Researcher: A glutamate on a strand of our target, the archaeal large ribosomal subunit protein eL18, pairs with two arginines of a 94-residue minibinder.

Target: MSKKNPRIRKLVKKLKQKSHQEGTKIWKDIAERLEKPRSNYSEVNISKINRHVKEGEDIIVPGKVLGSGRLEKPVNIAALDFSDTAITKIKQADGEHLSIEELIQKNPKGSGITIIG

Starting binder: DLEAMVERIPGFPEELRERAALLLDRARDLIRRYEEAERLARGEARRELERLRAEVVDAFAALLRERTDENFQRYFDAMGRLRRRARRILRAAQ

A model of the two together, with the target as the first chain:
């Protein structure tokens, strides 16, 4: 088996440390997903996000956000990666795209974060 | 003064380097959006823009006094609210 990408290894370590520090399970849950092979990572279109979120919500996709569909609400979306189209649509809806590392800094306890994917 | 944020954030301690980088990136984007929107805003839109600006300044001052996770999140979210309002003003003018 190939070794994990160094960024992913560092991110997994950070997630586990944060889960322990805050006493919350969400970061450990994401870390365990990212320890699996890359073929198991989520690929989630904007349309799916639009159906499941509320305005202003923090969400995390353990994988890549793709640009198909419409986003009609300002949401804060964290993921490993975004297509250029997805980034454009998130900005057009007055939302923010973030790395998972950035979401940890924004919301260390993980309160109110919805996992999609 | 929103520009004070860009001047003061780089002086944060090294252990806060990643958090400071996130704040600086968001502060620079915010200042650009705010300056564009301020030139266009009138009436109630202008008053709301000014109120949200004051919230950002107050949150930043609190963060400078005490660099807790709560104050970081308060400041980050205040910047988001002002930026969102500014973008809506800019879009309405197009």
């Amino acid at each position: 088996m190939s070794k994990k990408n160094p960024r992913i290894r560092k991110l997994v370590k950070k997630l586990k440390q944060k889960s322990h520090q805050e006493g919350t399970k969400i970061w450990k849950d994401i870390a365990e997903r990212l320890e699996k092979p890359r073929s198991n990572y989520s690929e989630v279109n904007i349309s799916k996000i639009n159906r499941h979120v509320k305005e202003g919500e923090d969400i995390i996709v353990p994988g890549k956000v793709l640009g198909s569909g419409r986003l009609e609400k300002p949401v804060n979306i964290a993921a490993l990666d975004f297509s250029d189209t997805a980034i454009t649509k998130i900005k057009q809806a007055d939302g923010e795209h973030l790395s998972i590392e950035e979401l940890i800094q924004k919301n260390p306890k993980g309160s109110g974060i919805t996992i999609i994917g | 003064d929103l520009e004070a944020m860009v001047e003061r954030i780089p002086g944060f301690p090294e252990e806060l380097r990643e958090r400071a980088a996130l704040l600086l990136d968001r502060a620079r984007d915010l200042i650009r959006r705010y300056e564009e929107a301020e030139r266009l805003a009138r009436g109630e839109a202008r008053r709301e823009l000014e109120r949200l600006r004051a919230e950002v300044v107050d949150a930043f001052a609190a963060l400078l006094r005490e660099r807790t996770d709560e104050n970081f999140q308060r400041y980050f979210d205040a910047m988001g609210r002002l930026r969102r309002r500014a973008r809506r003003i800019l879009r309405a003018a197009q």

Modeller: That is target Glu96, met by binder Arg26 from helix 2 and Arg83 from helix 4. Every structure and change in binding here is computed, not measured.

Researcher: Briefly, Arg19Leu/Phe76Met and binding? Binder Arg19 hydrogen-bonds to target Gln105, and binder Phe76 rests against target Lys106.

Modeller: The pair is predicted to impair it. The mutant has no reliable placement. Losing either the hydrogen bonds or the ring could be responsible.

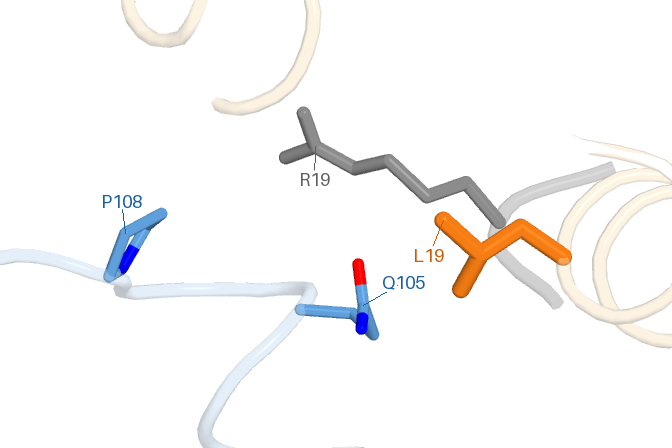
Arg19Leu overlaid on the earlier pose near target Gln105 and Pro108, with the old side chain gray, the new orange and target residues blue. Throughout, dashed lines are the polar contacts of just the one model drawn; the text goes by what most predictions agree on, which may be fewer bonds.

Researcher: Characterise Phe72Gln, at a helix 4 position with no steady target contact.

Modeller: Unfavourable: predicted binding suffers. Docking becomes uncertain, which the contacts don't explain.

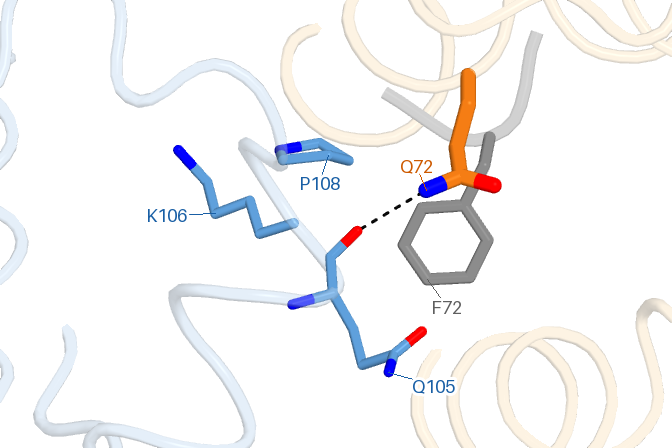
Phe72Gln near target Gln105, Lys106 and Pro108.

Researcher: Binder Arg26 bridges target Glu96 and Glu102. Is Arg26Val an upgrade?

Modeller: No, a predicted downgrade, with no settled pose. A short, uncharged valine presumably cannot hold those two acids.

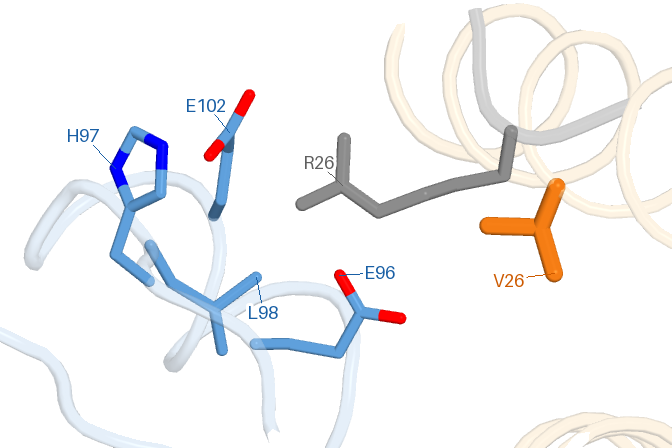
Arg26Val with target Glu96, His97, Leu98 and Glu102.

Researcher: Does Phe76Met/Arg91Phe beat the incumbent, still our starting design? It replaces the ring on target Lys106 and an arginine paired with target Asp94.

Modeller: No, it is modelled as a poorer binder, and its position is unclear. The lost salt bridge may matter, but both mutants containing Phe76Met fare worse, so the blame stays open.

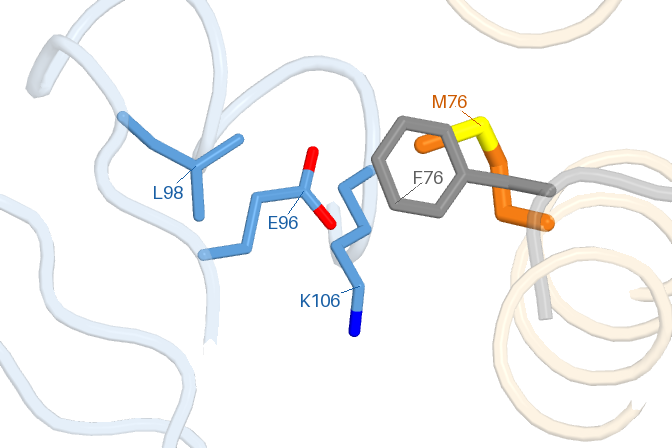
Phe76Met with target Glu96, Leu98 and Lys106.

Researcher: Leu22Phe and binding? This helix 2 leucine leans on target Glu102.

Modeller: Essentially no predicted effect, so leucine stays. The ring also reaches target Gln105, apparently adding little.

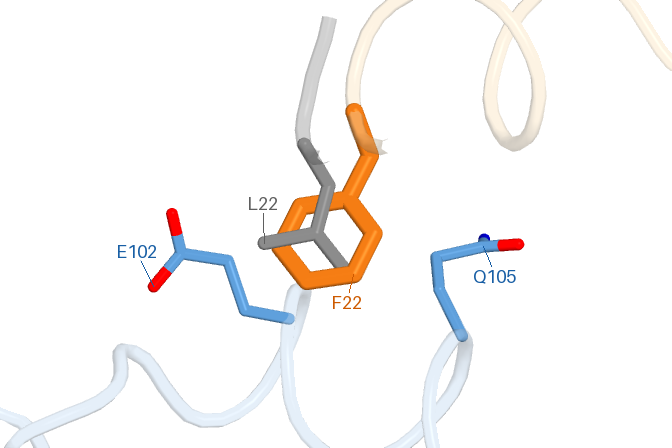
Leu22Phe with target Glu102 and Gln105.

Researcher: Characterise Arg87Lys. The helix 4 arginine only grazes target Lys91, Asp94 and Gly95.

Modeller: Unfavourable: computed binding suffers, and no dependable pose emerges. The charge is preserved, so arginine's reach or broader hydrogen-bonding group may matter.

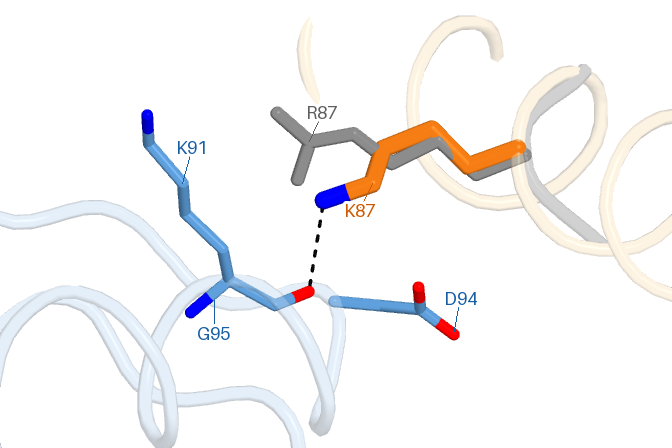
Arg87Lys with target Lys91, Asp94 and Gly95.

Researcher: Is Gln73Ala/Gly80Phe an upgrade? On helix 4, the glutamine skims target Lys106, Asn107 and Pro108, while the glycine has no steady contact.

Modeller: Yes, a large predicted upgrade, and the new incumbent. The alanine makes only glancing contact, but the phenylalanine lies against target Glu96, Leu98 and Lys106. Binder Glu18 and Asp69 gain salt bridges to target Lys10 and Lys18 respectively, while binder Arg19 loses its hydrogen bonds. The ring plausibly fills an empty space, though neither swap is isolated.

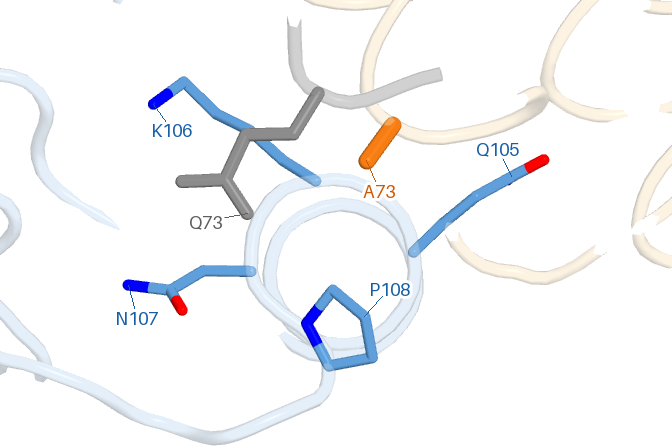
Gln73Ala with target Gln105, Lys106, Asn107 and Pro108.

Researcher: Does Phe76Tyr make a better binder? That ring now touches target Glu102, Gln105 and Lys106.

Modeller: Yes, it is predicted to bind better and is carried forward. Tyrosine keeps the packing and hydrogen-bonds to target Glu102 and Gln105, so its hydroxyl seems to suit this polar patch. Binder Arg19 also regains a hydrogen bond to target Gln105.

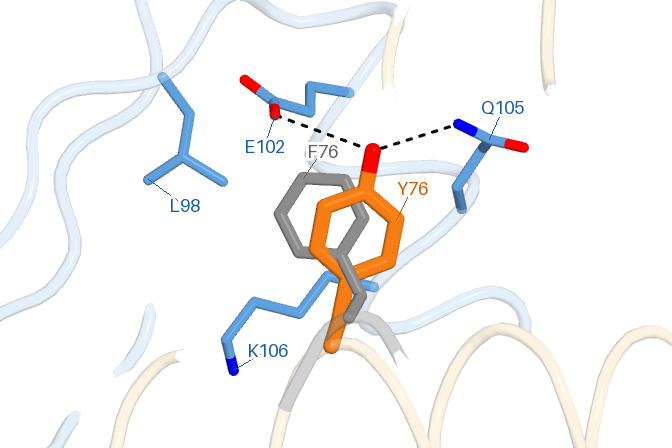
Phe76Tyr with target Leu98, Glu102, Gln105 and Lys106.

Researcher: Briefly, Arg19Lys, replacing that partner of target Gln105?

Modeller: No real effect on predicted binding, so the incumbent stands. Lysine still lies against that glutamine, with a backbone hydrogen bond, probably an even trade.

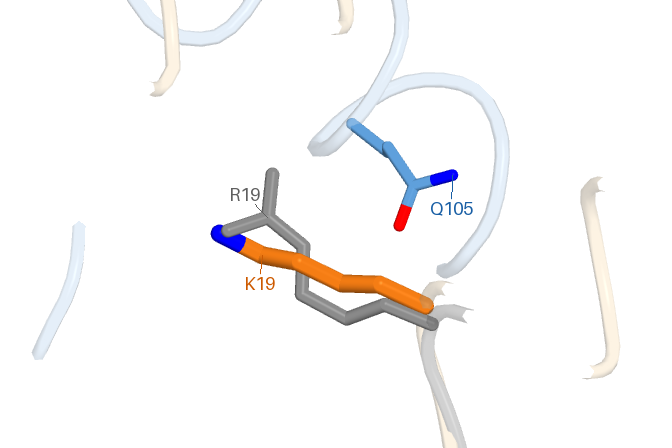
Arg19Lys with target Gln105.

Researcher: Characterise Leu22Val/Tyr76Phe/Asp77Glu/Arg81Glu. The leucine touches target Glu102, the tyrosine bonds to target Glu102 and Gln105, the aspartate pairs with target Lys106, and the arginine has no steady partner.

Modeller: Strongly unfavourable: predicted binding suffers badly. Packing at the swapped positions and the salt bridge survive, but the hydroxyl's bonds vanish, and binder Phe80 loses a contact with target Asn76. Undoing the tyrosine likely contributes, though the other swaps may add to the damage.

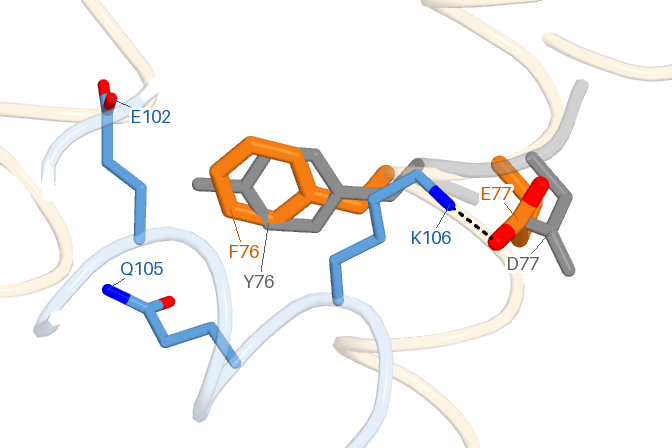
Tyr76Phe/Asp77Glu with target Glu102, Gln105 and Lys106.

Researcher: Is Glu66Ala an upgrade? This binder loop residue has no lasting target contact.

Modeller: More of a predicted sidegrade, and it is not kept. Alanine makes no steady contact either, which probably explains it.

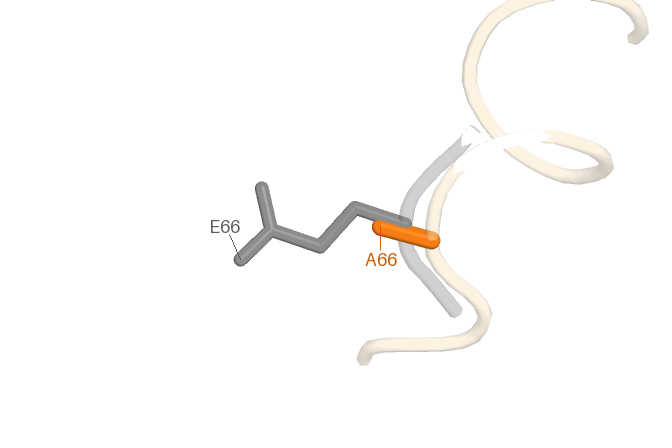
Glu66Ala, with no target residue close enough to draw.

Researcher: Does Leu22Gln/Asp77Trp beat the incumbent? The old residues touch target Glu102 and pair with target Lys106, respectively.

Modeller: No, it is expected to bind far more poorly, and it cannot be placed reliably. Bulky tryptophan cannot form the salt bridge, and glutamine makes a packing position polar. Either could hurt.

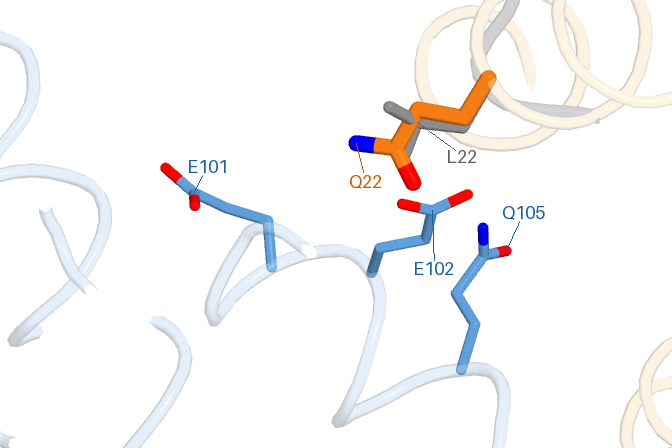
Leu22Gln overlaid on the earlier pose, with target Glu101, Glu102 and Gln105.

Researcher: Arg19Lys/Leu22Phe/Leu40His/Arg81Ala and binding? The first two positions contact target Gln105 and Glu102, respectively; the others have no steady target contact.

Modeller: Predicted binding improves, and this mutant becomes the incumbent. The lysine holds target Gln105 with a backbone hydrogen bond, and the phenylalanine spans target Glu101 and Glu102. Binder Arg88 gains a salt bridge to target Glu55, while binder Glu18 loses its bridge to target Lys10. Arg19Lys and Leu22Phe are each neutral alone, the latter in the starting design, so the gain may reflect context, their combination or the other two swaps.

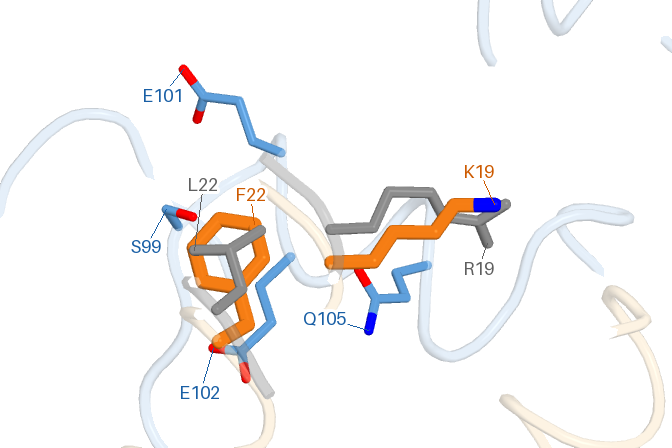
Arg19Lys/Leu22Phe with target Ser99, Glu101, Glu102 and Gln105.

Researcher: Characterise Glu18Phe. This helix 2 glutamate pairs with target Lys14.

Modeller: Very unfavourable: computed binding drops sharply. The ring meets target Glu101 instead. Binder Arg87 gains a salt bridge to target Glu96, but binder Arg88 loses target Glu55. Packing apparently cannot replace the glutamate's charge pairing.

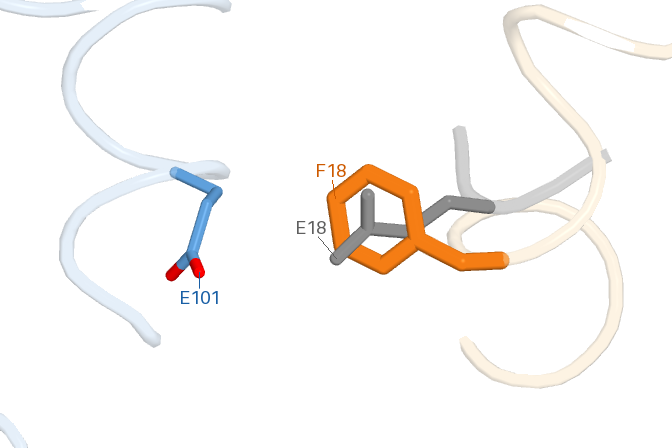
Glu18Phe near target Glu101, with the old binder overlaid on the new pose.

Researcher: Is Phe22Asn/Phe80His an upgrade? The first ring covers target Glu101 and Glu102, the second target Asn76, Glu96, Leu98 and Lys106.

Modeller: No, a large predicted downgrade, with no trustworthy docking. Both replacements are smaller and more polar, so lost nonpolar packing is a likely cause, at either position or both.

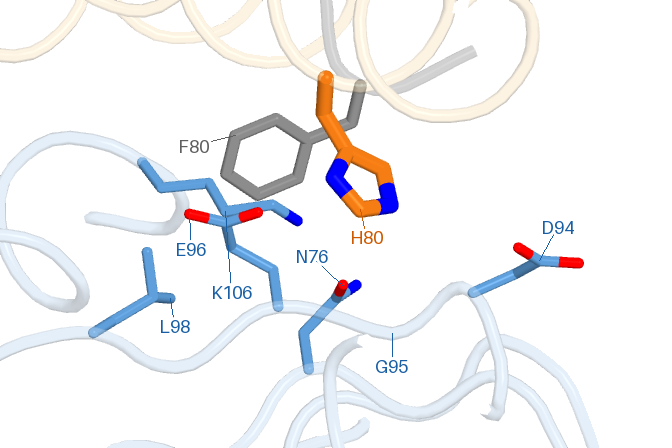
Phe80His with target Asn76, Glu96, Leu98 and Lys106 among its neighbours.

Researcher: Is the Tyr76Trp mutant a better binder? The tyrosine bonds to target Glu102 and Gln105 and touches target Lys106.

Modeller: No, they are predicted to be on par, and tyrosine stays. Tryptophan retains the packing and the bond to target Gln105. Its larger surface may offset the missing bond to target Glu102, although contacts also shift elsewhere.

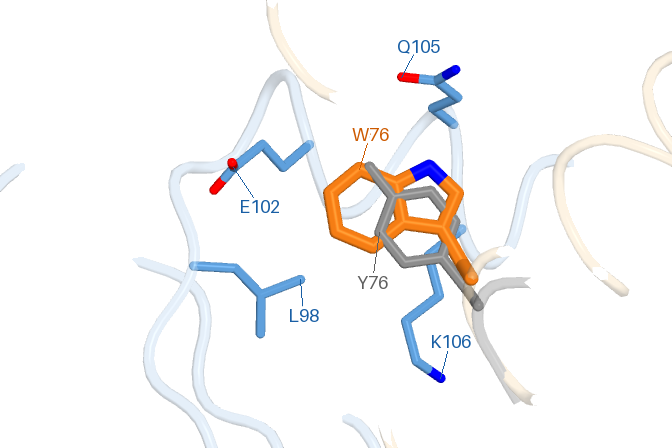
Tyr76Trp with target Leu98, Glu102, Gln105 and Lys106.

Researcher: Briefly, Phe60Leu/Phe80Gly? Binder Phe60, in helix 3, has no steady target contact; binder Phe80 covers the patch around target Leu98.

Modeller: It greatly impairs predicted binding, leaving the pose unresolved. Glycine presumably empties that patch again, though Phe60Leu could also disturb the binder's fold.

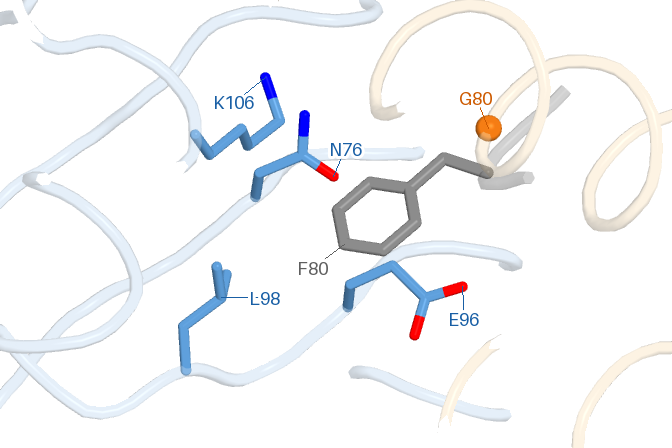
Phe80Gly overlaid on the earlier pose, with target Asn76, Glu96, Leu98 and Lys106.

Researcher: Which design comes out best?

Modeller: The one carrying Arg19Lys/Leu22Phe/Leu40His/Gln73Ala/Phe76Tyr/Gly80Phe/Arg81Ala. It is predicted to bind far better than the start, with a confidently modelled interface.

Final binder: DLEAMVERIPGFPEELREKAAFLLDRARDLIRRYEEAERHARGEARRELERLRAEVVDAFAALLRERTDENFARYYDAMFALRRRARRILRAAQ

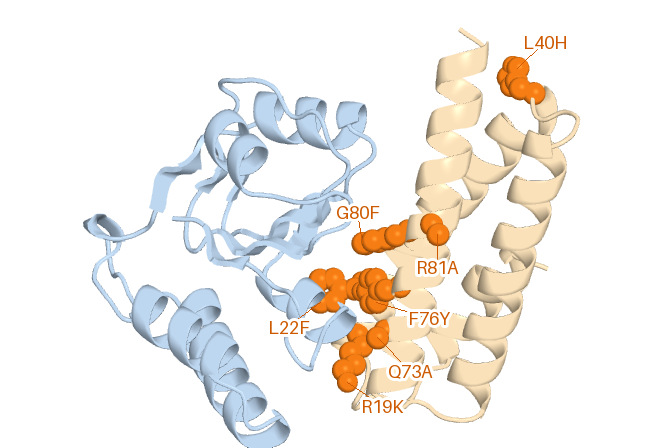
The final complex, with the target pale blue, the binder pale orange and side chains that differ from the start as orange spheres.

Researcher: What does this target want from a binder?

Modeller: The predictions favour aromatic packing from helix 4, surrounded by complementary charges. Binder position 76 does best with a ring that can hydrogen-bond, tyrosine or tryptophan, beside target Glu102 and Gln105. Binder position 80 appears to want phenylalanine against target Leu98, although that evidence always involves a second swap. On helix 2, position 22 accepts leucine or phenylalanine, and position 19 arginine or lysine.

Around these, the favoured design pairs binder Glu18 with target Lys14, binder Arg26 with target Glu96 and Glu102, and binder Asp77 with target Lys106. Its helix 4 arginines face target Glu55, Asp94 and Glu96. Single swaps argue against hydrophobic replacements for binder Glu18 or Arg26, glutamine for binder Phe72, and even lysine for binder Arg87. Combined swaps caution, less directly, against methionine at binder position 76 and small or polar residues at binder positions 22 and 80.